The target is a KfrA N-terminal DNA-binding domain-containing protein from Burkholderiales, possibly just one domain of it. Its site is a mostly helical surface, and the binder is a nanobody, numbered sequentially along its chain rather than by an antibody scheme.

Target sequence: MTNQYPEVLARLRTDISLTVERLHAGTSPSEIANGLLAQGLTTMEIVIVFREATGASIRDLKGFGQWWSERGVTDRDAFDSWAAKAFLQ

Starting nanobody: QVQLVESGGGLVQAGGSLRLSCAASGSIGNVLAMGWYRQAPGKQRELVATILRTGITIYADSVKGRFTISRDNAKNTVYLQMNSLKPEDTAVYYCRHLSKENSPYFDYWGQGTQVTVSS

The predicted pose of the binder on its target:
């Protein structure tokens, strides 16, 4: 295992910044997550983007994978309800 | 009720430096991002630099290597060090703080400070 986290953050910084702005504008977390998947980000990279954009801990984001399939988030209402609780504050 | 107070703008010759400061004059919630935007006459406002809650910085390509954003969280203050200034950096520079307190986002903007770079 190589430690590439700083390189990952550098590569993702634009996605992180855009995610902050999209959440502020009211875009649902499921739409953002599915968009990032369509851009080619891995699930771990998408979790990192949300962690950095919201300040949520890894522990708060632990449920992220519950709604994932090869096509991203399909139960968007459930995901968005969980995300609202996980990102409170 | 929250005001952002910008300082440090002015007239400078090409190649010179300026340091912008922006302080919040009140209580703001959890700060998600602080940053600087600029608008030249006849152009749309554009991002110059932003610093996220976790310390990640983003710069416009046109300023990378010349400008440095930094902050003092205890003072809710963001800074922009502008080196190697060029006439194309001439613009009104706006400070922005984006914060969140539970549901509502609070998007605060300063009144702007003029930066003019003469050749």
């Amino acid at each position: 295992m190589t430690n590439q986290y700083p390189e990952v953050l550098a590569r993702l910084r634009t996605d992180i910044s855009l995610t902050v702005e999209r959440l502020h504008a009211g875009t649902s977390p499921s739409e953002i997550a599915n968009g990032l998947l369509a851009q080619g980000l891995t699930t771990m990279e998408i979790v990192i983007v949300f962690r950095e954009a919201t300040g949520a801990s890894i522990r708060d984001l632990k449920g992220f994978g519950q709604w994932w399939s090869e096509r991203g988030v399909t139960d968007r209402d459930a995901f968005d309800s969980w995300a609202a609780k996980a990102f409170l504050q | 009720q929250v005001q952002l107070v910008e300082s440090g703008g002015g007239l400078v010759q090409a190649g010179g430096s300026l340091r912008l400061s922006c302080a919040a004059s009140g209580s703001i919630g959890n700060v998600l991002a602080m940053g600087w935007y600029r608008q030249a006459p006849g152009k749309q406002r554009e991002l110059v630099a932003t610093i996220l809650r976790t310390g990640i910085t983003i710069y416009a390509d046109s300023v990378k290597g010349r400008f440095t954003i930094s902050r003092d969280n205890a003072k809710n203050t963001v800074y922009l060090q502008m080196n190697s200034l060029k006439p194309e950096d001439t613009a009104v520079y706006y400070c922005r703080h984006l914060s969140k307190e539970n549901s509502p986002y609070f998007d605060y903007w300063g009144q702007g400070t003029q930066v003019t770079v003469s050749s």

At the start, the nanobody's CDR2 lies against target R13, I16, S17, E52 and G55, while CDR3 meets target E21, L23 and H24. Each candidate is compared with the parent sequence, the best design up to that point. All structures and binding effects here are computed estimates that only experiments could confirm.

## Candidate 1: D107->S

D107->S in CDR3 is predicted to be harmful. The aspartate packs against target H24, and with serine the complex has no reliable pose. A shorter, neutral side chain probably makes a poorer partner for the histidine ring.

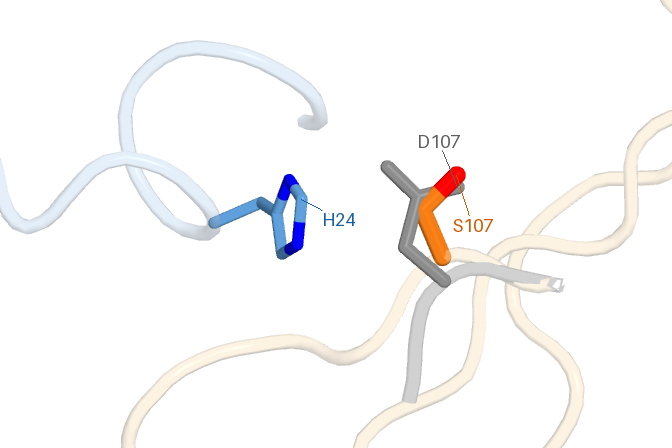
D107->S beside target H24, overlaid on the parent's pose, with the old side chain gray, the new one orange and the target blue. These views use one predicted model apiece and draw its polar contacts as dashes; the text counts only contacts that most of the models share.

## Candidate 2: E101->L

E101->L, also in CDR3, gives a predicted loss. The glutamate has no consistent contact with the target, yet leucine leaves the binding mode uncertain. The contacts do not explain this.

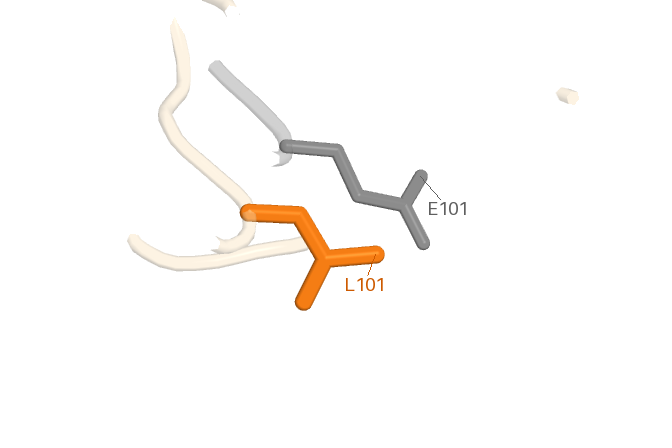
E101->L, with no target residue near enough to draw.

## Candidate 3: Y105->H

For Y105->H in CDR3, the result is a predicted loss. Tyrosine rests on target L23 and H24, whereas the histidine variant cannot be placed confidently. Its smaller, more polar ring may cover that patch less well.

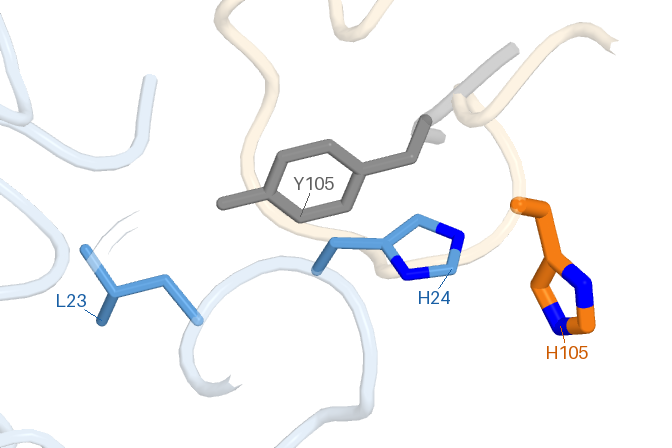
Y105->H with target L23 and H24.

## Candidate 4: I56->L/S103->G/F106->P

I56->L/S103->G/F106->P is predicted to be helpful and becomes the parent sequence. In CDR2, I56 lay against target R13, while L56 reaches the hydrophobic L9 and I16. In CDR3, position 103 has no steady contact before or after, and P106 grazes target H24 where phenylalanine made no lasting contact.

The pose shifts: nanobody L52 moves from target I16 to V20, and nanobody K100 gains target F87. Better hydrophobic packing is a plausible cause, but no single mutation can take the credit.

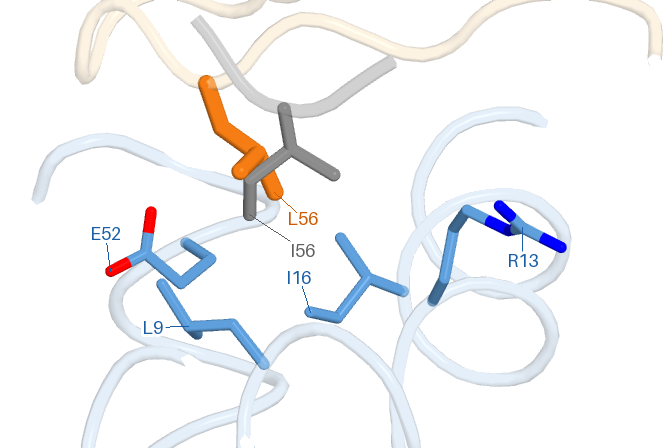
I56->L among target L9, R13, I16 and E52.

## Candidate 5: R53->T/I58->T/D107->Y

R53->T/I58->T/D107->Y brings a large predicted loss. In the parent's CDR2, R53 hydrogen-bonds to the backbone of target Q89, and I58 packs on target R13 and S17. Nanobody D107 both touches and hydrogen-bonds to target H24. No dependable pose remains, and any of these replacements could be responsible.

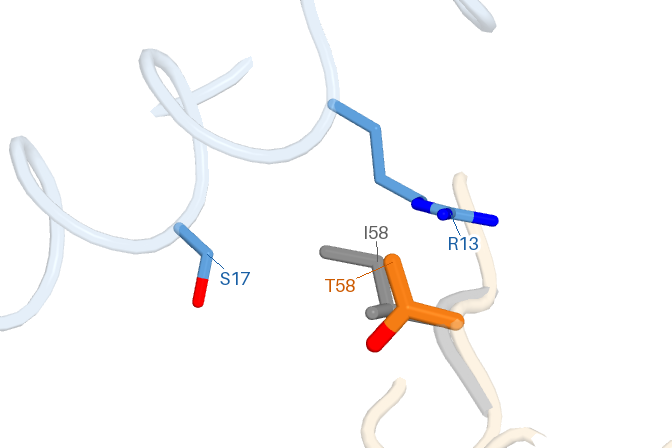
I58->T near target R13 and S17, overlaid on the parent's pose.

## Candidate 6: P104->K

P104->K in CDR3 yields a predicted gain and is carried forward. Neither residue keeps a contact with the target, so the effect may be indirect, perhaps through a less constrained loop. The pose shifts again, and nanobody L52 trades target V20 for I16 and S17. Nanobody R53 gains a hydrogen bond to the backbone of target R51, while nanobody T54 lets go of target E52.

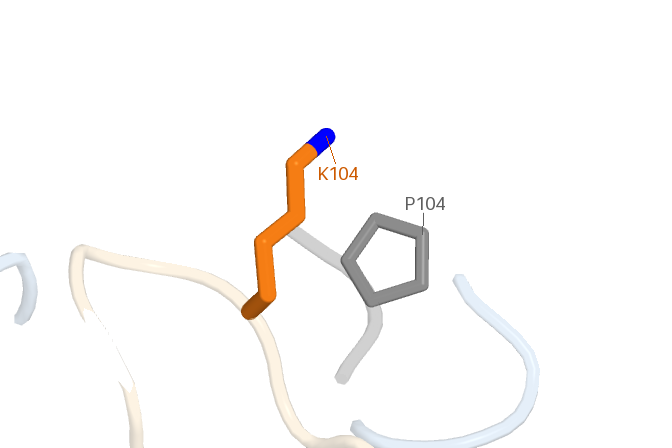
P104->K, with the old binder overlaid on the new pose and no target residue close enough to show.

## Candidate 7: G103->N

G103->N in CDR3 is predicted to be helpful, so it joins the parent sequence. Glycine brushed target L88, and asparagine only brushes target A84, which explains little.

The larger differences lie elsewhere. Nanobody N30 in CDR1 gains a hydrogen bond to the backbone of target Q89, and nanobody T54 recovers its hydrogen bond and packing with target E52. These may outweigh L52's lost packing on target I16 and S17 and R53's lost bond to target R51.

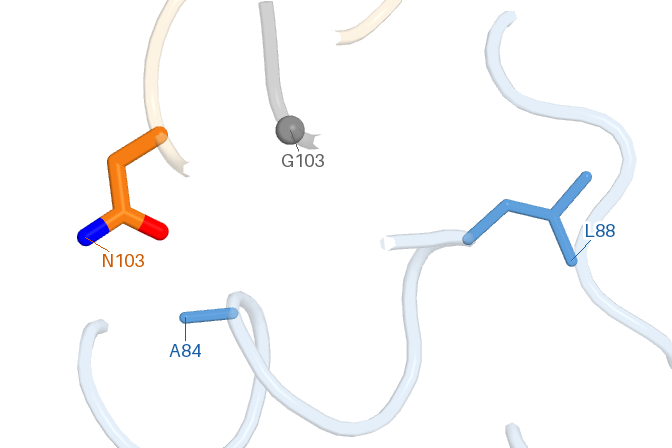
G103->N with target A84 and L88.

## Candidate 8: R53->K/L98->F/N103->G

R53->K/L98->F/N103->G is predicted to be very harmful. In the parent, R53 lies on target L88, L98 in CDR3 lies on target H24, and N103 skims target A84. The variant finds no convincing pose. Restoring glycine undoes the previous gain, but the other mutations may also contribute.

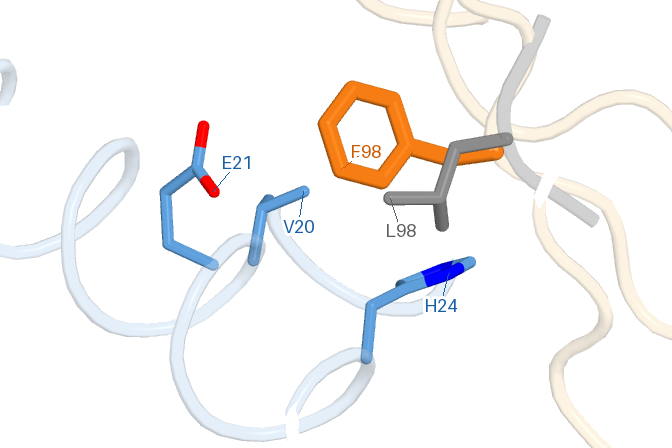
L98->F facing target V20, E21 and H24.

## Candidate 9: L98->F

On its own, L98->F causes a large predicted loss. Leucine packs against target H24, and phenylalanine extends this to V20 and E21. Nanobody L52 also gains target I16 and nanobody Y105 gains target L88, but N30 loses its hydrogen bond to target Q89.

More contact is not necessarily better. The ring may crowd target E21, which forms a salt bridge with nanobody R96. This mutation could account for much of candidate 8's result.

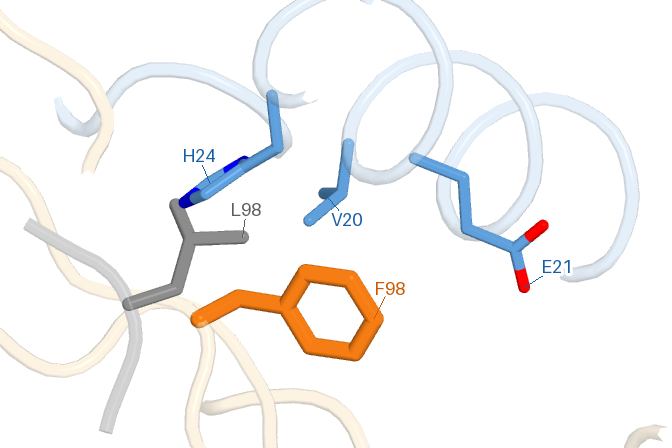
L98->F against target V20, E21 and H24.

## Candidate 10: N30->G/I58->S/R96->K

With N30->G/I58->S/R96->K, the predicted loss is large. In the parent, N30 holds target L88 and Q89, I58 covers target R13 and S17, and R96 in CDR3 pairs with target E21. The variant has no reliable placement. Glycine and serine remove packing surface, and lysine keeps the charge with less reach, but these effects cannot be separated.

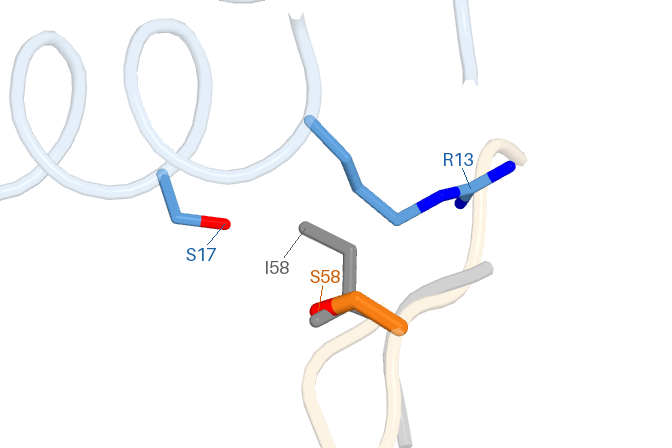
I58->S next to target R13 and S17.

## Candidate 11: L56->Y/I58->V/Y105->E

L56->Y/I58->V/Y105->E is predicted to be strongly harmful. Parent L56 sits among target L9, R13 and I16, with I58 alongside on target R13 and S17. Nanobody Y105 packs on target L23 and H24, and its backbone hydrogen-bonds to H24. The pose becomes uncertain, possibly through a poorer fit in CDR2, a charge beside target L23, or both.

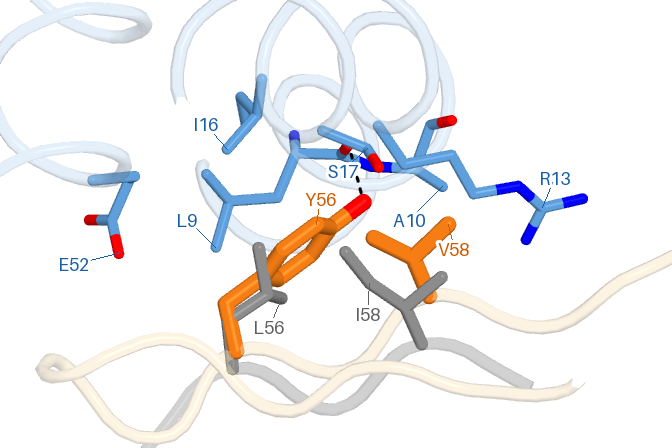
L56->Y/I58->V with target L9, R13, I16 and S17.

## Candidate 12: L52->M/N103->S/Y105->R

L52->M/N103->S/Y105->R produces a large predicted loss. Parent L52 in CDR2 lightly touches target I16, V20 and E52, N103 skims target A84, and Y105 covers target L23 and H24. No trustworthy pose is left. Losing the aromatic ring may matter, though the other mutations cloud that reading.

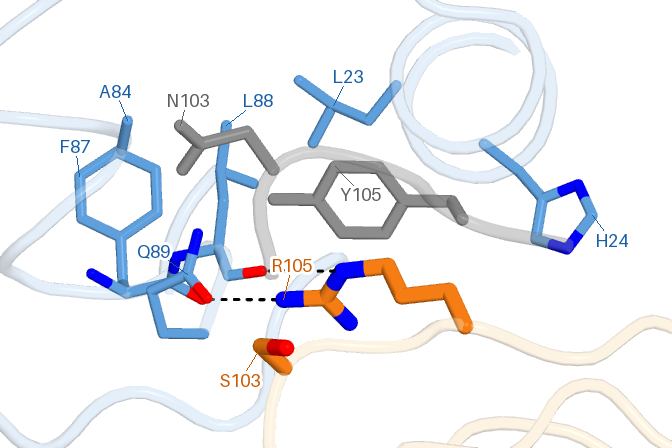
Y105->R/N103->S near target L23, H24, A84 and L88.

## Candidate 13: Y105->V

Y105->V is a large predicted loss. Valine keeps the backbone hydrogen bond to target H24 but gives up the packing on target L23 and H24. This suggests that the position's value lies largely in its broad ring.

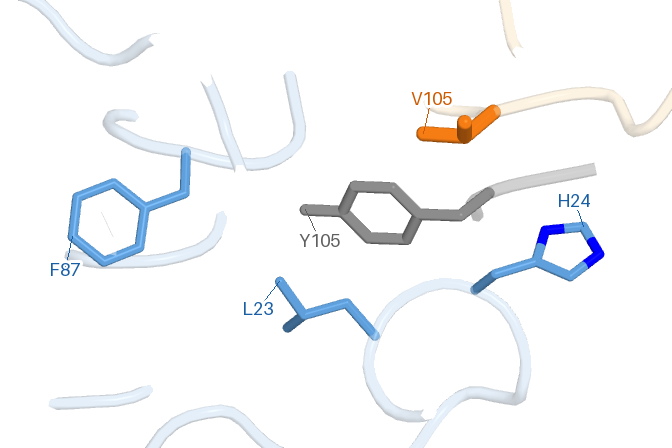
Y105->V with target L23, H24 and F87.

## Candidate 14: D107->S

In the current parent sequence, D107->S is predicted to be very harmful. Aspartate here packs on target H24 and hydrogen-bonds to it, and serine again leaves the pose unresolved. The loss exceeds that of candidate 1, perhaps because there is now a hydrogen bond to lose.

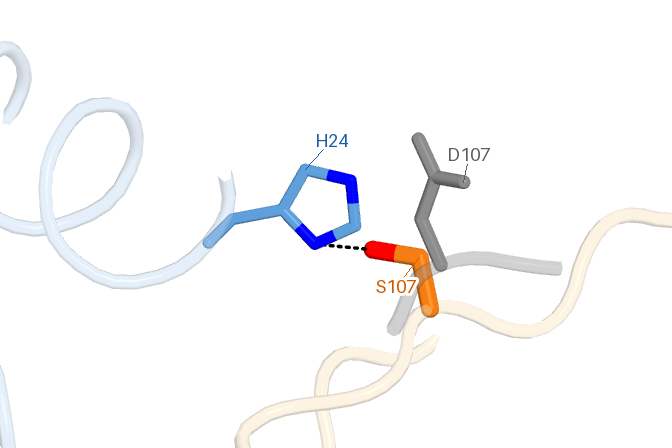
D107->S beside target H24.

## Candidate 15: L52->F

L52->F leads to a large predicted loss. Leucine only grazes target I16, V20 and E52, yet the phenylalanine variant cannot be positioned with confidence. The gap may not accommodate a rigid ring.

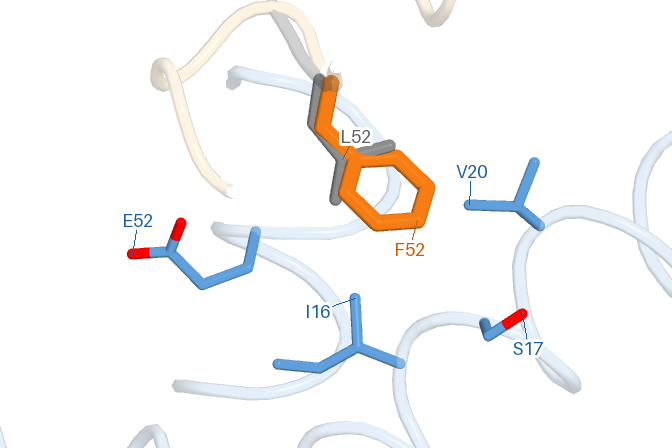
L52->F among target I16, S17, V20 and E52.

## Candidate 16: N30->Q

N30->Q in CDR1 is predicted to be harmful. Asparagine packs on target L88 and Q89 and hydrogen-bonds to the Q89 backbone, whereas glutamine merely brushes target T54. The extra methylene probably puts the amide out of position.

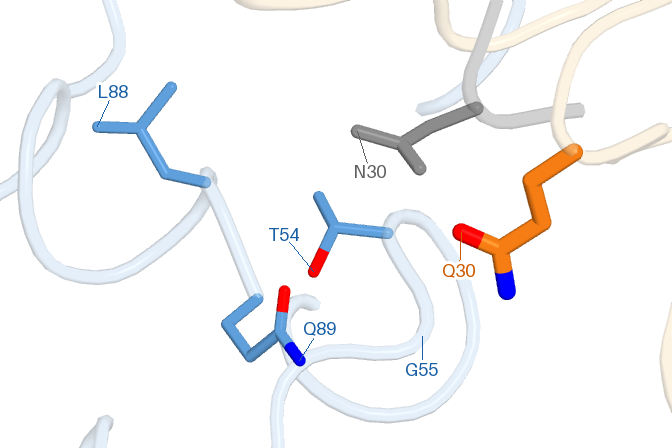
N30->Q with target T54, G55, L88 and Q89.

## Candidate 17: L52->M

Alone, L52->M gives a large predicted loss. Leucine's light contact with target I16, V20 and E52 gives way to an uncertain pose, so this mutation could suffice to explain candidate 12. Since flexible methionine and rigid phenylalanine both fare badly, leucine's compact, branched shape may be what counts.

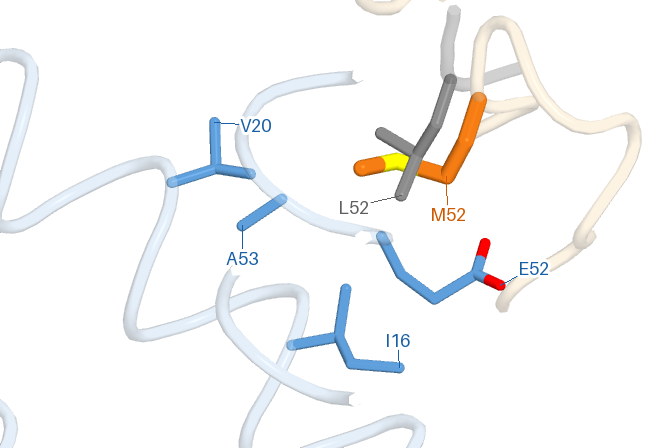
L52->M among target I16, V20, E52 and A53.

## What the predictions favor

The best design overall is candidate 7, which differs from the start by I56->L/S103->N/P104->K/F106->P. It is predicted to be far better than the starting nanobody, with moderate confidence in the modelled interface.

Final nanobody: QVQLVESGGGLVQAGGSLRLSCAASGSIGNVLAMGWYRQAPGKQRELVATILRTGLTIYADSVKGRFTISRDNAKNTVYLQMNSLKPEDTAVYYCRHLSKENNKYPDYWGQGTQVTVSS

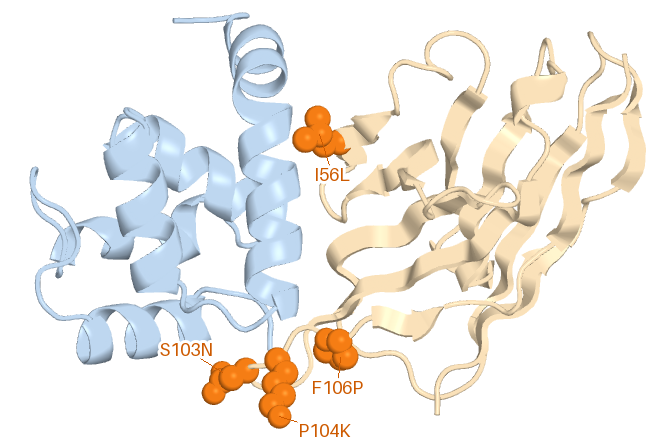
The final complex, with the target pale blue, the binder pale orange and side chains that differ from the start as orange spheres.

Around target L23 and H24, the predictions favor tyrosine at nanobody position 105, leucine at 98 and aspartate at 107. Nearby, nanobody R96 supplies a positive charge for target E21. Along target L9, R13, I16 and S17, they favor the aliphatic nanobody residues L56 and I58, with L52 beside them. The evidence for positions 56, 58 and 96 comes only from contacts and combined mutations.

In the final model, nanobody T54 hydrogen-bonds to target E52, and the target's C-terminal F87, L88 and Q89 are held by nanobody N30, R53 and K100. Position 30 appears to need a short amide. Within CDR3, N103 and K104 are favored despite little direct contact.

The predictions argue against phenylalanine at nanobody positions 52 and 98, methionine at 52, smaller side chains at 105, serine at 107, glutamine at 30 and leucine at 101. Fit appears to matter more here than added bulk, and a residue with little or no contact is not necessarily free to change.